The target is the uncharacterized protein C22F3.15 from Schizosaccharomyces pombe.

Target sequence: MYNTYAIIVHVSKLRNSHLFANASAIPNLQAVIRKKLLDSMKSRQKDVASTLKVFLSEIEYANKSSKPVTTDLDVLRVLKKNIKKRKQAIEQFRKAERLDLAEKEESQIQTLRQFLPEHASNI

Starting minibinder sequence: SSNDLSPSDAILVSFIVSILQAMADGKIVVPRKKLKKLRRKLKKVRTKNPDYKEAIKMILETITEILK

A model of the two together, with the target as the first chain:
């Protein structure tokens, strides 16, 4: 069990430091995804780029709604939900004997999984 | 550049900061075992960028104080 006072004090100290008050110090998850998109376009990985463009568009659309995606935890939650929906689509494509579409969804899931922290699946 | 974090390291750092903020906001509870594991992973991150080095050091210190 944590000391709630210690959490608030030390996280506030971290947040108020010049390194974290300056937006240029640590990239956020959305910025990491945008960098991978740019790299995939430069290396002409068309399918990777398309998958990332679609996901980033989902984030931008959500930011215009009543429930904007503003934190990395929000981005991670959307990412996990997107992957879950794709797994459900795979089941439907397999039932319809559209294995080509199921394989496409599996490839897109692998592209998106690289942005899950190794242990975030347990949170 | 050689001064950038790898994609996996950048994701780890960003995720840990978000977890700490959510804990401070009272939005989540993270088991001590899980927080210790995240600290161990963060200790393995290497960078030549002095700003990233100091930021990681501050995050590690914050976690250590929380675990006391």
């Amino acid at each position: 069990m944590y000391n709630t006072y210690a959490i608030i004090v030390h996280v506030s100290k971290l947040r108020n430091s010049h390194l974290f008050a300056n937006a240029s110090a640590i990239p956020n998850l959305q910025a990491v995804i945008r960098k991978k998109l740019l790299d995939s376009m430069k290396s002409r990985q068309k399918d990777v780029a398309s998958t990332l463009k679609v996901f980033l568009s989902e984030i931008e659309y959500a930011n215009k709604s009543s429930k904007p995606v503003t934190t990395d935890l929000d981005v991670l939650r959307v990412l996990k939900k997107n992957i879950k929906k794709r797994k459900q689509a795979i089941e439907q494509f397999r039932k319809a004997e559209r294995l080509d579409l199921a394989e496409k969804e599996e490839s897109q899931i692998q592209t998106l999984r690289q942005f899950l922290p190794e242990h975030a699946s347990n949170i | 550049s050689s001064n950038d974090l790898s994609p996996s390291d950048a994701i780890l750092v960003s995720f840990i900061v978000s977890i700490l903020q959510a804990m401070a906001d009272g939005k989540i509870v993270v088991p001590r075992k899980k927080l210790k594991k995240l600290r161990r992973k963060l200790k393995k991150v290497r960078t030549k960028n002095p700003d990233y080095k100091e930021a990681i050091k501050m995050i590690l210190e914050t976690i250590t104080e929380i675990l006391k």

All structures and binding effects described here are computed predictions that would need to be confirmed by experiment.

The first mutant carries F15Y in binder helix 1, where Phe15 lies against target Leu73, Leu76, Pro117, Ala120 and Ile123. It ranks about level with the starting sequence, which remains the working design. Tyr15 keeps most of these neighbors but exchanges target Ile123 for His119. The shared aromatic ring probably does the work in this largely nonpolar site, with no evident benefit from the hydroxyl.

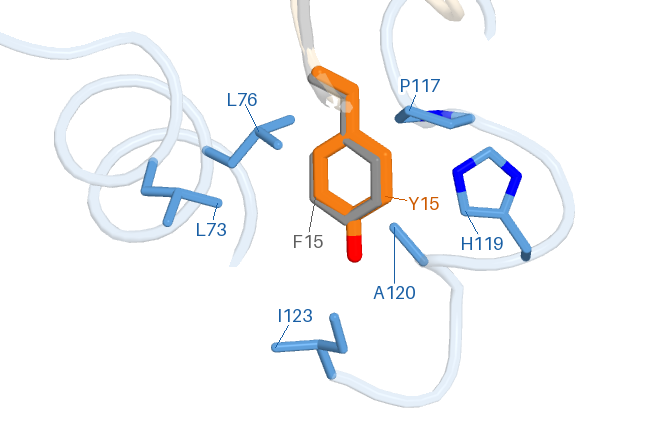
F15Y with target Leu73, Leu76, Pro117, His119, Ala120 and Ile123, showing the old side chain in gray, the new in orange and target residues in blue. Here and below, any dashes link polar atoms that lie close in one sampled model; some don't hold up in repeat predictions, and the text doesn't count them.

Q21L/K41T/E65H alters all three binder helices. Gln21 (helix 1) grazes target Val11 and Arg15, Lys41 (helix 2) hydrogen-bonds to target His119, and Glu65 (helix 3) rests against target His10. The mutant ranks slightly higher and becomes the working design. Each new residue keeps its predecessor's contacts, while binder Asp25 gains a salt bridge to target Arg15. That charge pair may explain the gain, but no single mutation can be credited.

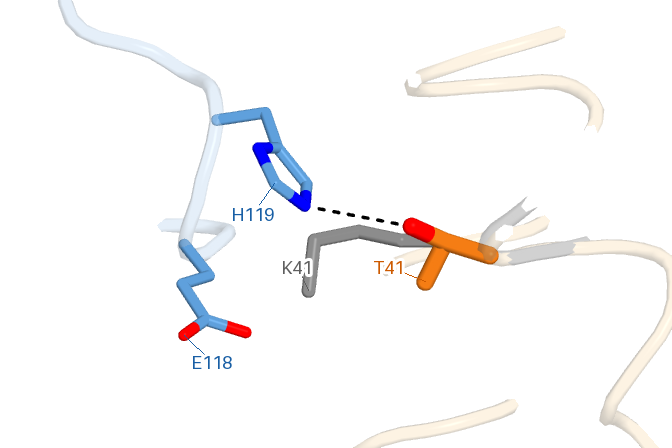
K41T with target Glu118 and His119.

I11V shortens binder Ile11, a helix 1 residue that contacts target Leu29, Val32, Phe115 and Pro117. The ranking is essentially unchanged, and Ile11 stays. Val11 loses target Val32 but keeps the others, and binder Val13 and Ser14 gain contact with target Pro27. These additions may offset the smaller hydrophobic surface.

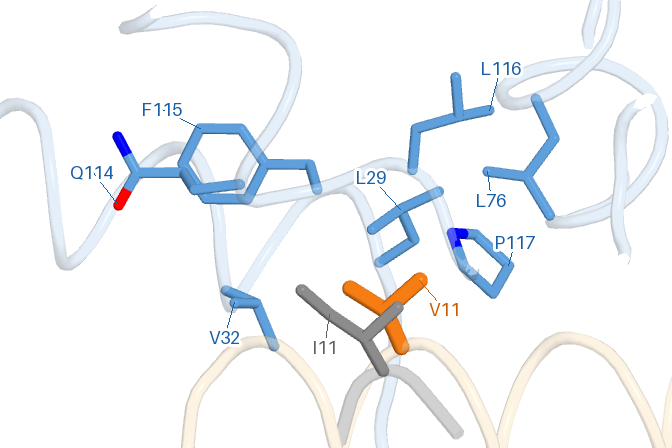
I11V with target residues including Leu29, Val32, Phe115 and Pro117.

In the same helix, V13I lengthens binder Val13, which touches target Ile26. A slightly higher rank carries this mutation into the working design. Ile13 meets target Pro27 instead, and binder Leu21 settles against target Arg15. The extra carbon plausibly improves the nonpolar fit against the target loop containing the proline.

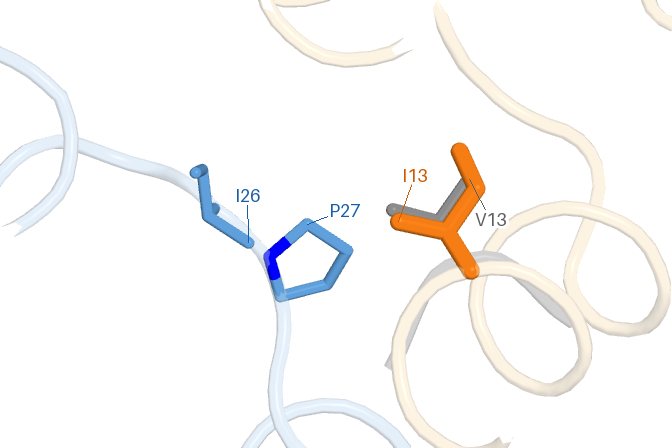
V13I with target Ile26 and Pro27.

M23Y/I59M replaces binder Met23 in helix 1, which contacts target Tyr2 and Ile7, and binder Ile59 in helix 3, which contacts target Leu14. The pair ranks far lower and is dropped. No reliable bound arrangement is predicted, so the new contacts are unknown. A rigid tyrosine may not fit where flexible methionine does, or the branched shape of Ile59 may matter.

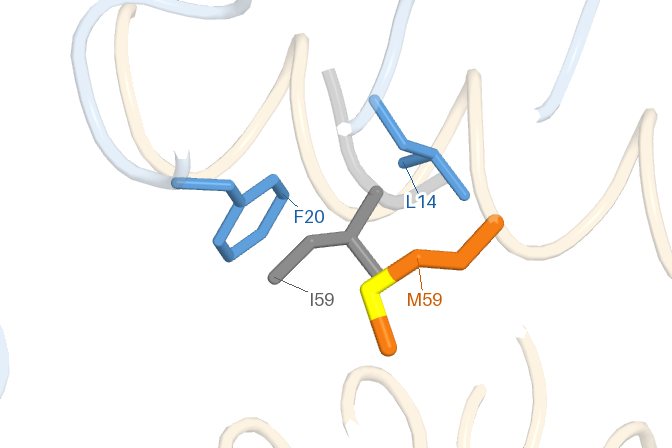
I59M with target Leu14 and Phe20.

I11V is tested again, now alongside binder Ile13, with Ile11 touching target Val32, Phe115 and Pro117. This time the mutant ranks lower, so isoleucine is retained. Val11 reaches target Leu29 but again loses Val32, and binder Ala10 and Ile13 both part from target Pro27. The earlier I11V mutant gained contacts with that proline, which suggests that the cost of a shorter side chain depends on how the surrounding helix settles.

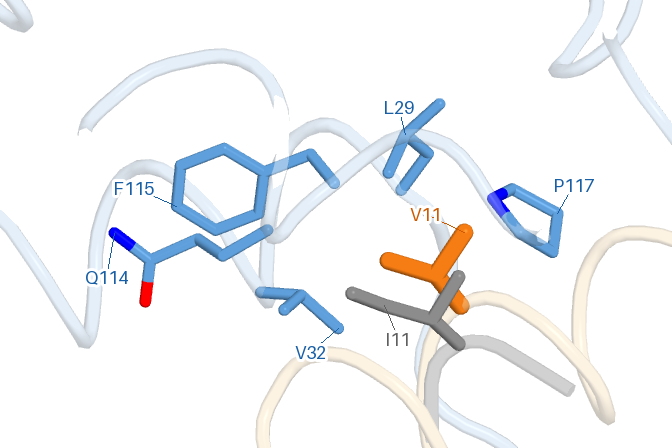
I11V with target Leu29, Val32, Gln114, Phe115 and Pro117.

V17M/A24I/M58D changes three nonpolar binder residues. In helix 1, Val17 touches target Phe20 and Ala24 touches target Val11; in helix 3, Met58 spans target Leu14, Ser17 and Leu19. The combination ranks far lower and is not kept. The binder can no longer be placed with confidence. Crowding by the larger helix 1 side chains and a carboxylate beside two leucines are both plausible causes.

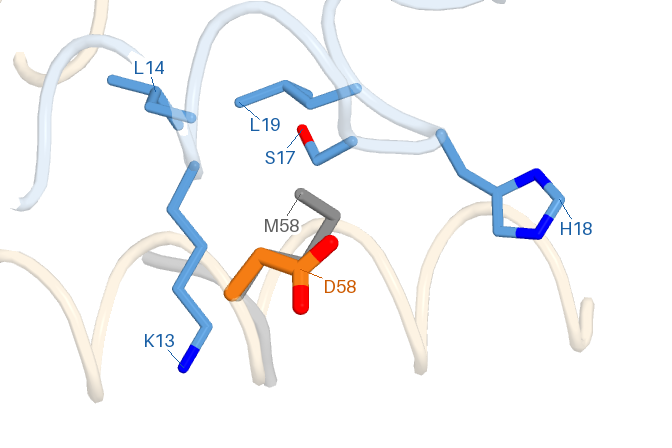
M58D with target Lys13, Leu14, Ser17, His18 and Leu19.

L21G removes the helix 1 side chain that leans on target Arg15. The rank hardly moves, and the working design keeps Leu21. Gly21 hydrogen-bonds to the same arginine through its backbone, so a polar contact may compensate for the lost packing.

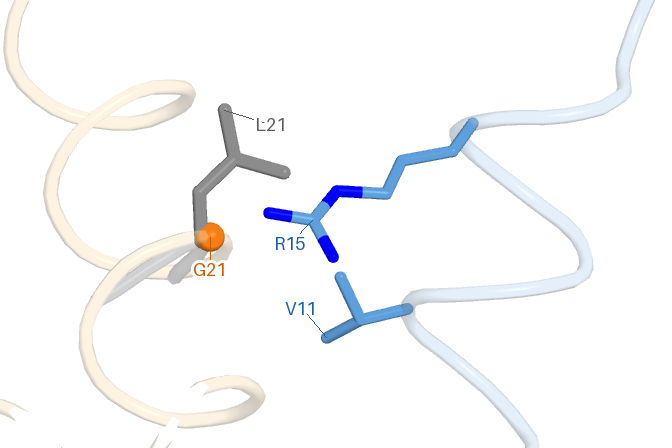
L21G with target Val11 and Arg15.

In helix 3, D51I replaces binder Asp51, which only brushes target Leu19. This mutant ranks about the same as the working design and is set aside. Ile51 makes only glancing contact with target Leu19 and Ala25. The position is probably too peripheral for a hydrophobic side chain to bury much surface.

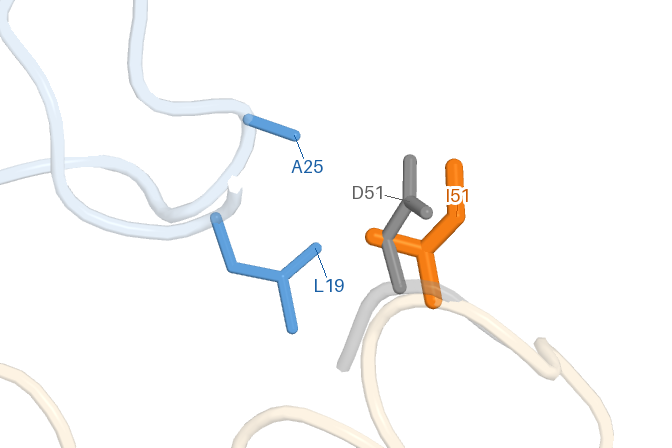
D51I with target Leu19 and Ala25.

L21N/A55K puts polar residues at binder Leu21, which contacts target Arg15, and at Ala55 in binder helix 3, which contacts target Ile26. The ranking holds steady, and neither mutation is adopted. Asn21 hydrogen-bonds to the arginine, while Lys55 lies along target Leu19, Phe20 and Ile26 and hydrogen-bonds to the Leu19 backbone. Losses elsewhere may cancel these gains, including the bond from binder Ser14 to the backbone of target Leu29.

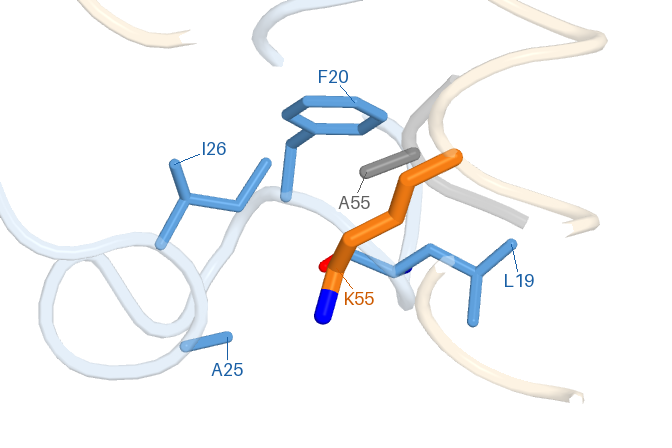
A55K with target Leu19, Phe20, Ala25 and Ile26.

P7L/H65E replaces binder Pro7, which has no consistent target contact early in helix 1, and reverts binder His65, which touches target His10. The mutant ranks higher and becomes the working design. Leu7 reaches target Gln114 and Phe115, while Glu65 stays against the histidine. Added hydrophobic contact is a plausible explanation, although the effects of the two mutations are not separated.

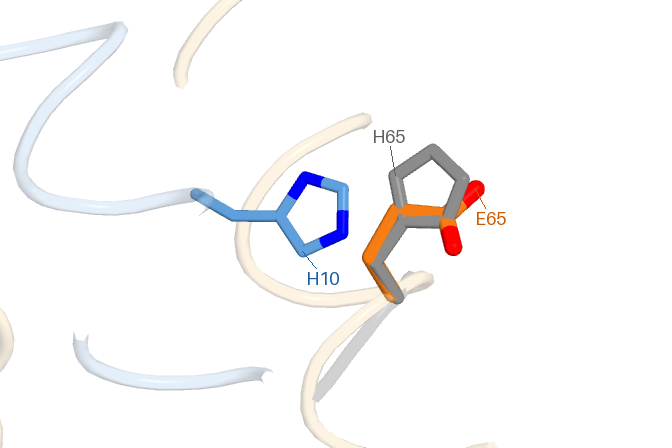
H65E with target His10.

K34S/A55F changes binder Lys34 in helix 2, which lies against target Ile123, and binder Ala55, now beside target Leu19. It ranks far lower, leaving the working design as it was. Ser34 only skims target Asn122, whereas Phe55 contacts target Leu19, Phe20 and Ile26. Elsewhere, binder Phe15 loses target Leu73 and binder Val17 loses target Ile26. The bulky ring may displace helix 1, but losing the lysine's packing could also contribute.

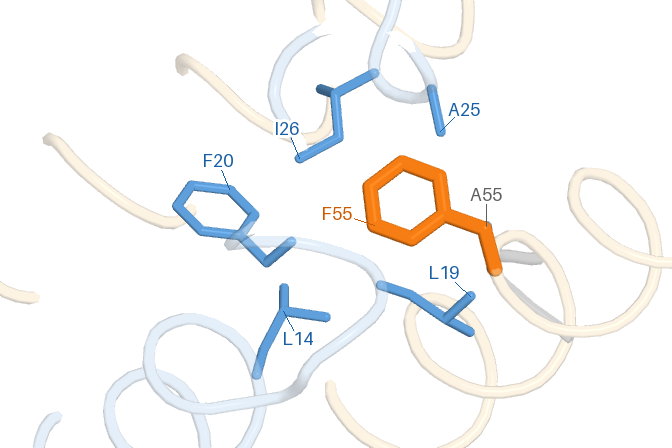
A55F with target Leu14, Leu19, Phe20, Ala25 and Ile26.

K37R keeps the positive charge of binder Lys37, a helix 2 residue touching target His119. There is no appreciable change in rank, and lysine stays. Arg37 scarcely reaches the histidine, and binder Met23, Val30 and Pro31 lose their contacts with target Tyr2. The contacts do not explain why these losses are tolerated.

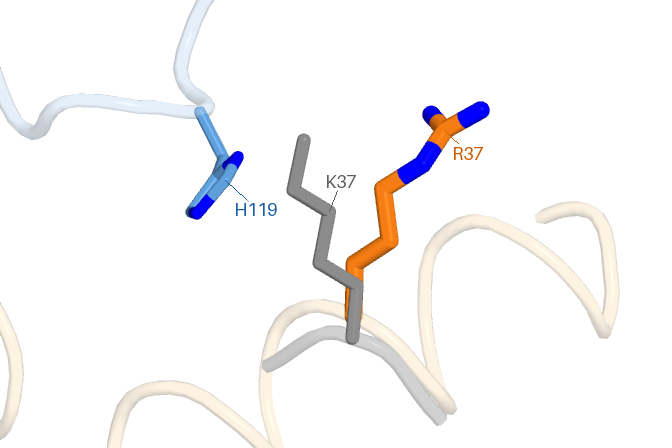
K37R with target His119.

M23V/Y52T shrinks two binder residues. Met23 contacts target Tyr2 and Ile7, and Tyr52 in helix 3 rests on target Ala25 and hydrogen-bonds to the backbone of target Ser24. Ranking far lower, the mutant is discarded. It yields no dependable model of the complex. The short, branched replacements probably cannot reach the same partners, though either mutation could be responsible.

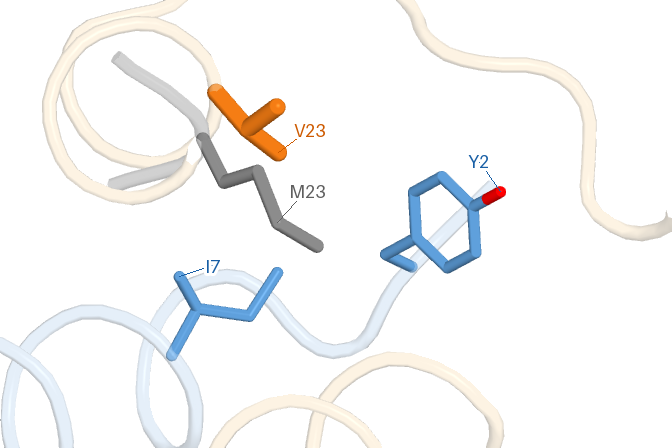
M23V with target Tyr2 and Ile7.

P31M falls in the loop between binder helices 1 and 2, where the Pro31 backbone hydrogen-bonds to target Tyr2. The result is a slightly lower rank, so proline is retained. Met31 preserves the bond, but contacts shift farther away, with binder Ala10 and Ile13 leaving target Pro27. Proline may help by stiffening the loop and thereby positioning helix 1.

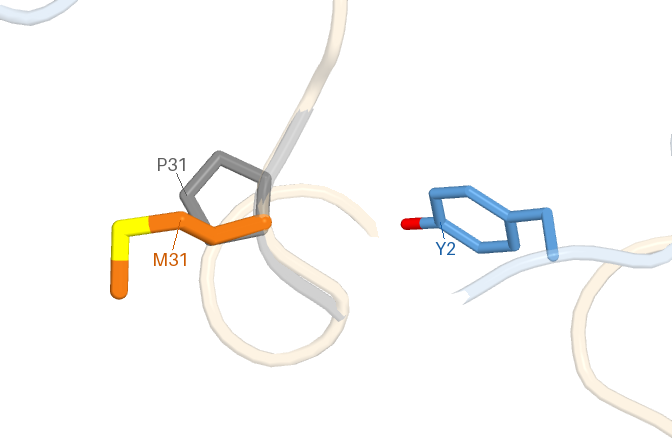
P31M with target Tyr2.

L21T/P31S/Y52N places small polar residues at three binder sites. Leu21 contacts target Arg15, Pro31 bonds through its backbone to target Tyr2, and Tyr52 engages target Ser24 and Ala25. This mutant ranks far lower and is not carried forward. Its position on the target is too uncertain to assign contacts. Earlier changes at positions 21 and 31 cost little, which casts suspicion on the loss of Tyr52 without isolating it.

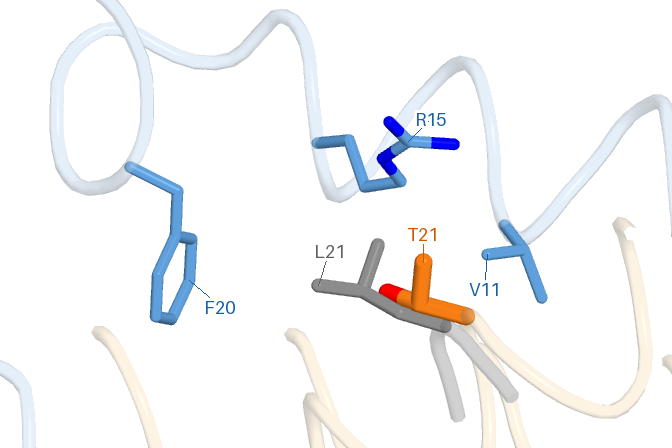
L21T with target Val11, Arg15 and Phe20.

K34V/M58S shortens binder Lys34, which contacts target Ile123, and binder Met58, which covers target Leu14, Ser17 and Leu19. The pair ranks slightly lower, and the working design stands. Val34 shifts to target Asn122, and Ser58 makes only faint contact with the two leucines. Reduced nonpolar packing may account for the drop, whose small size suggests that neither original side chain is indispensable.

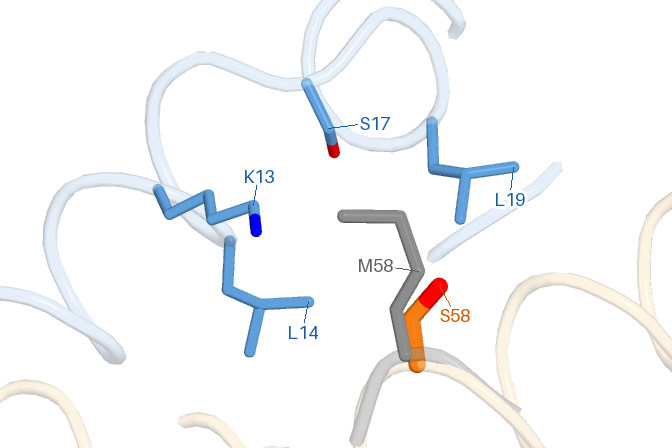
M58S with target Lys13, Leu14, Ser17 and Leu19.

The best design overall carries P7L/V13I/Q21L/K41T, with position 65 back at its original glutamate. It ranks far higher than the starting design, and its interface is predicted with moderate confidence.

Final sequence: SSNDLSLSDAILISFIVSILLAMADGKIVVPRKKLKKLRRTLKKVRTKNPDYKEAIKMILETITEILK

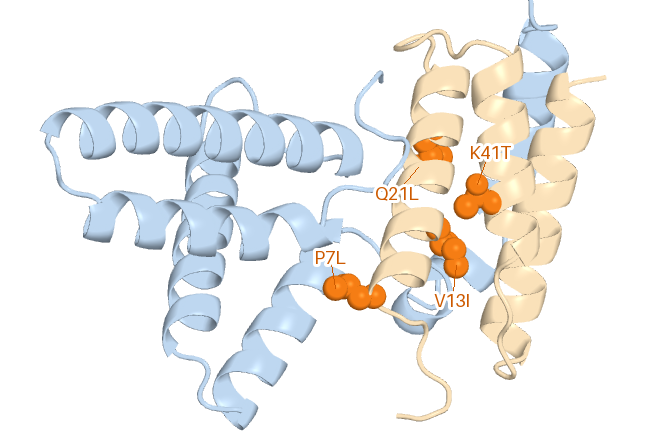
The final complex, with the target in pale blue, the binder in pale orange and side chains that differ from the start as orange spheres.

Against this target, the predictions favor a largely hydrophobic helix 1 face. Binder Leu7 and Ile11 cover the patch around target Phe115, an aromatic ring at position 15 meets target Leu73, Leu76 and Pro117, and binder Ile13 and Val17 lie along the target's Phe20 to Pro27 stretch. Polar contacts complete this face, with binder Ser14 and Ser18 hydrogen-bonding to target Asp72 and binder Asp25 pairing with target Arg15. Binder Met23 and the backbone around Pro31 hold target Tyr2, and binder Thr41 hydrogen-bonds to target His119. On helix 3, the favored pattern is tyrosine at 52, alanine at 55 and nonpolar side chains at 58 and 59 against target Leu14.

Binder positions 21, 37 and 51 appear more permissive. The predictions argue against shortening Ile11 and, mildly, against replacing Pro31. They also suggest caution over replacing binder Met23 or Tyr52, adding bulk at 17 or 24, or introducing phenylalanine at 55 or aspartate at 58, although all of that evidence comes from combined mutations.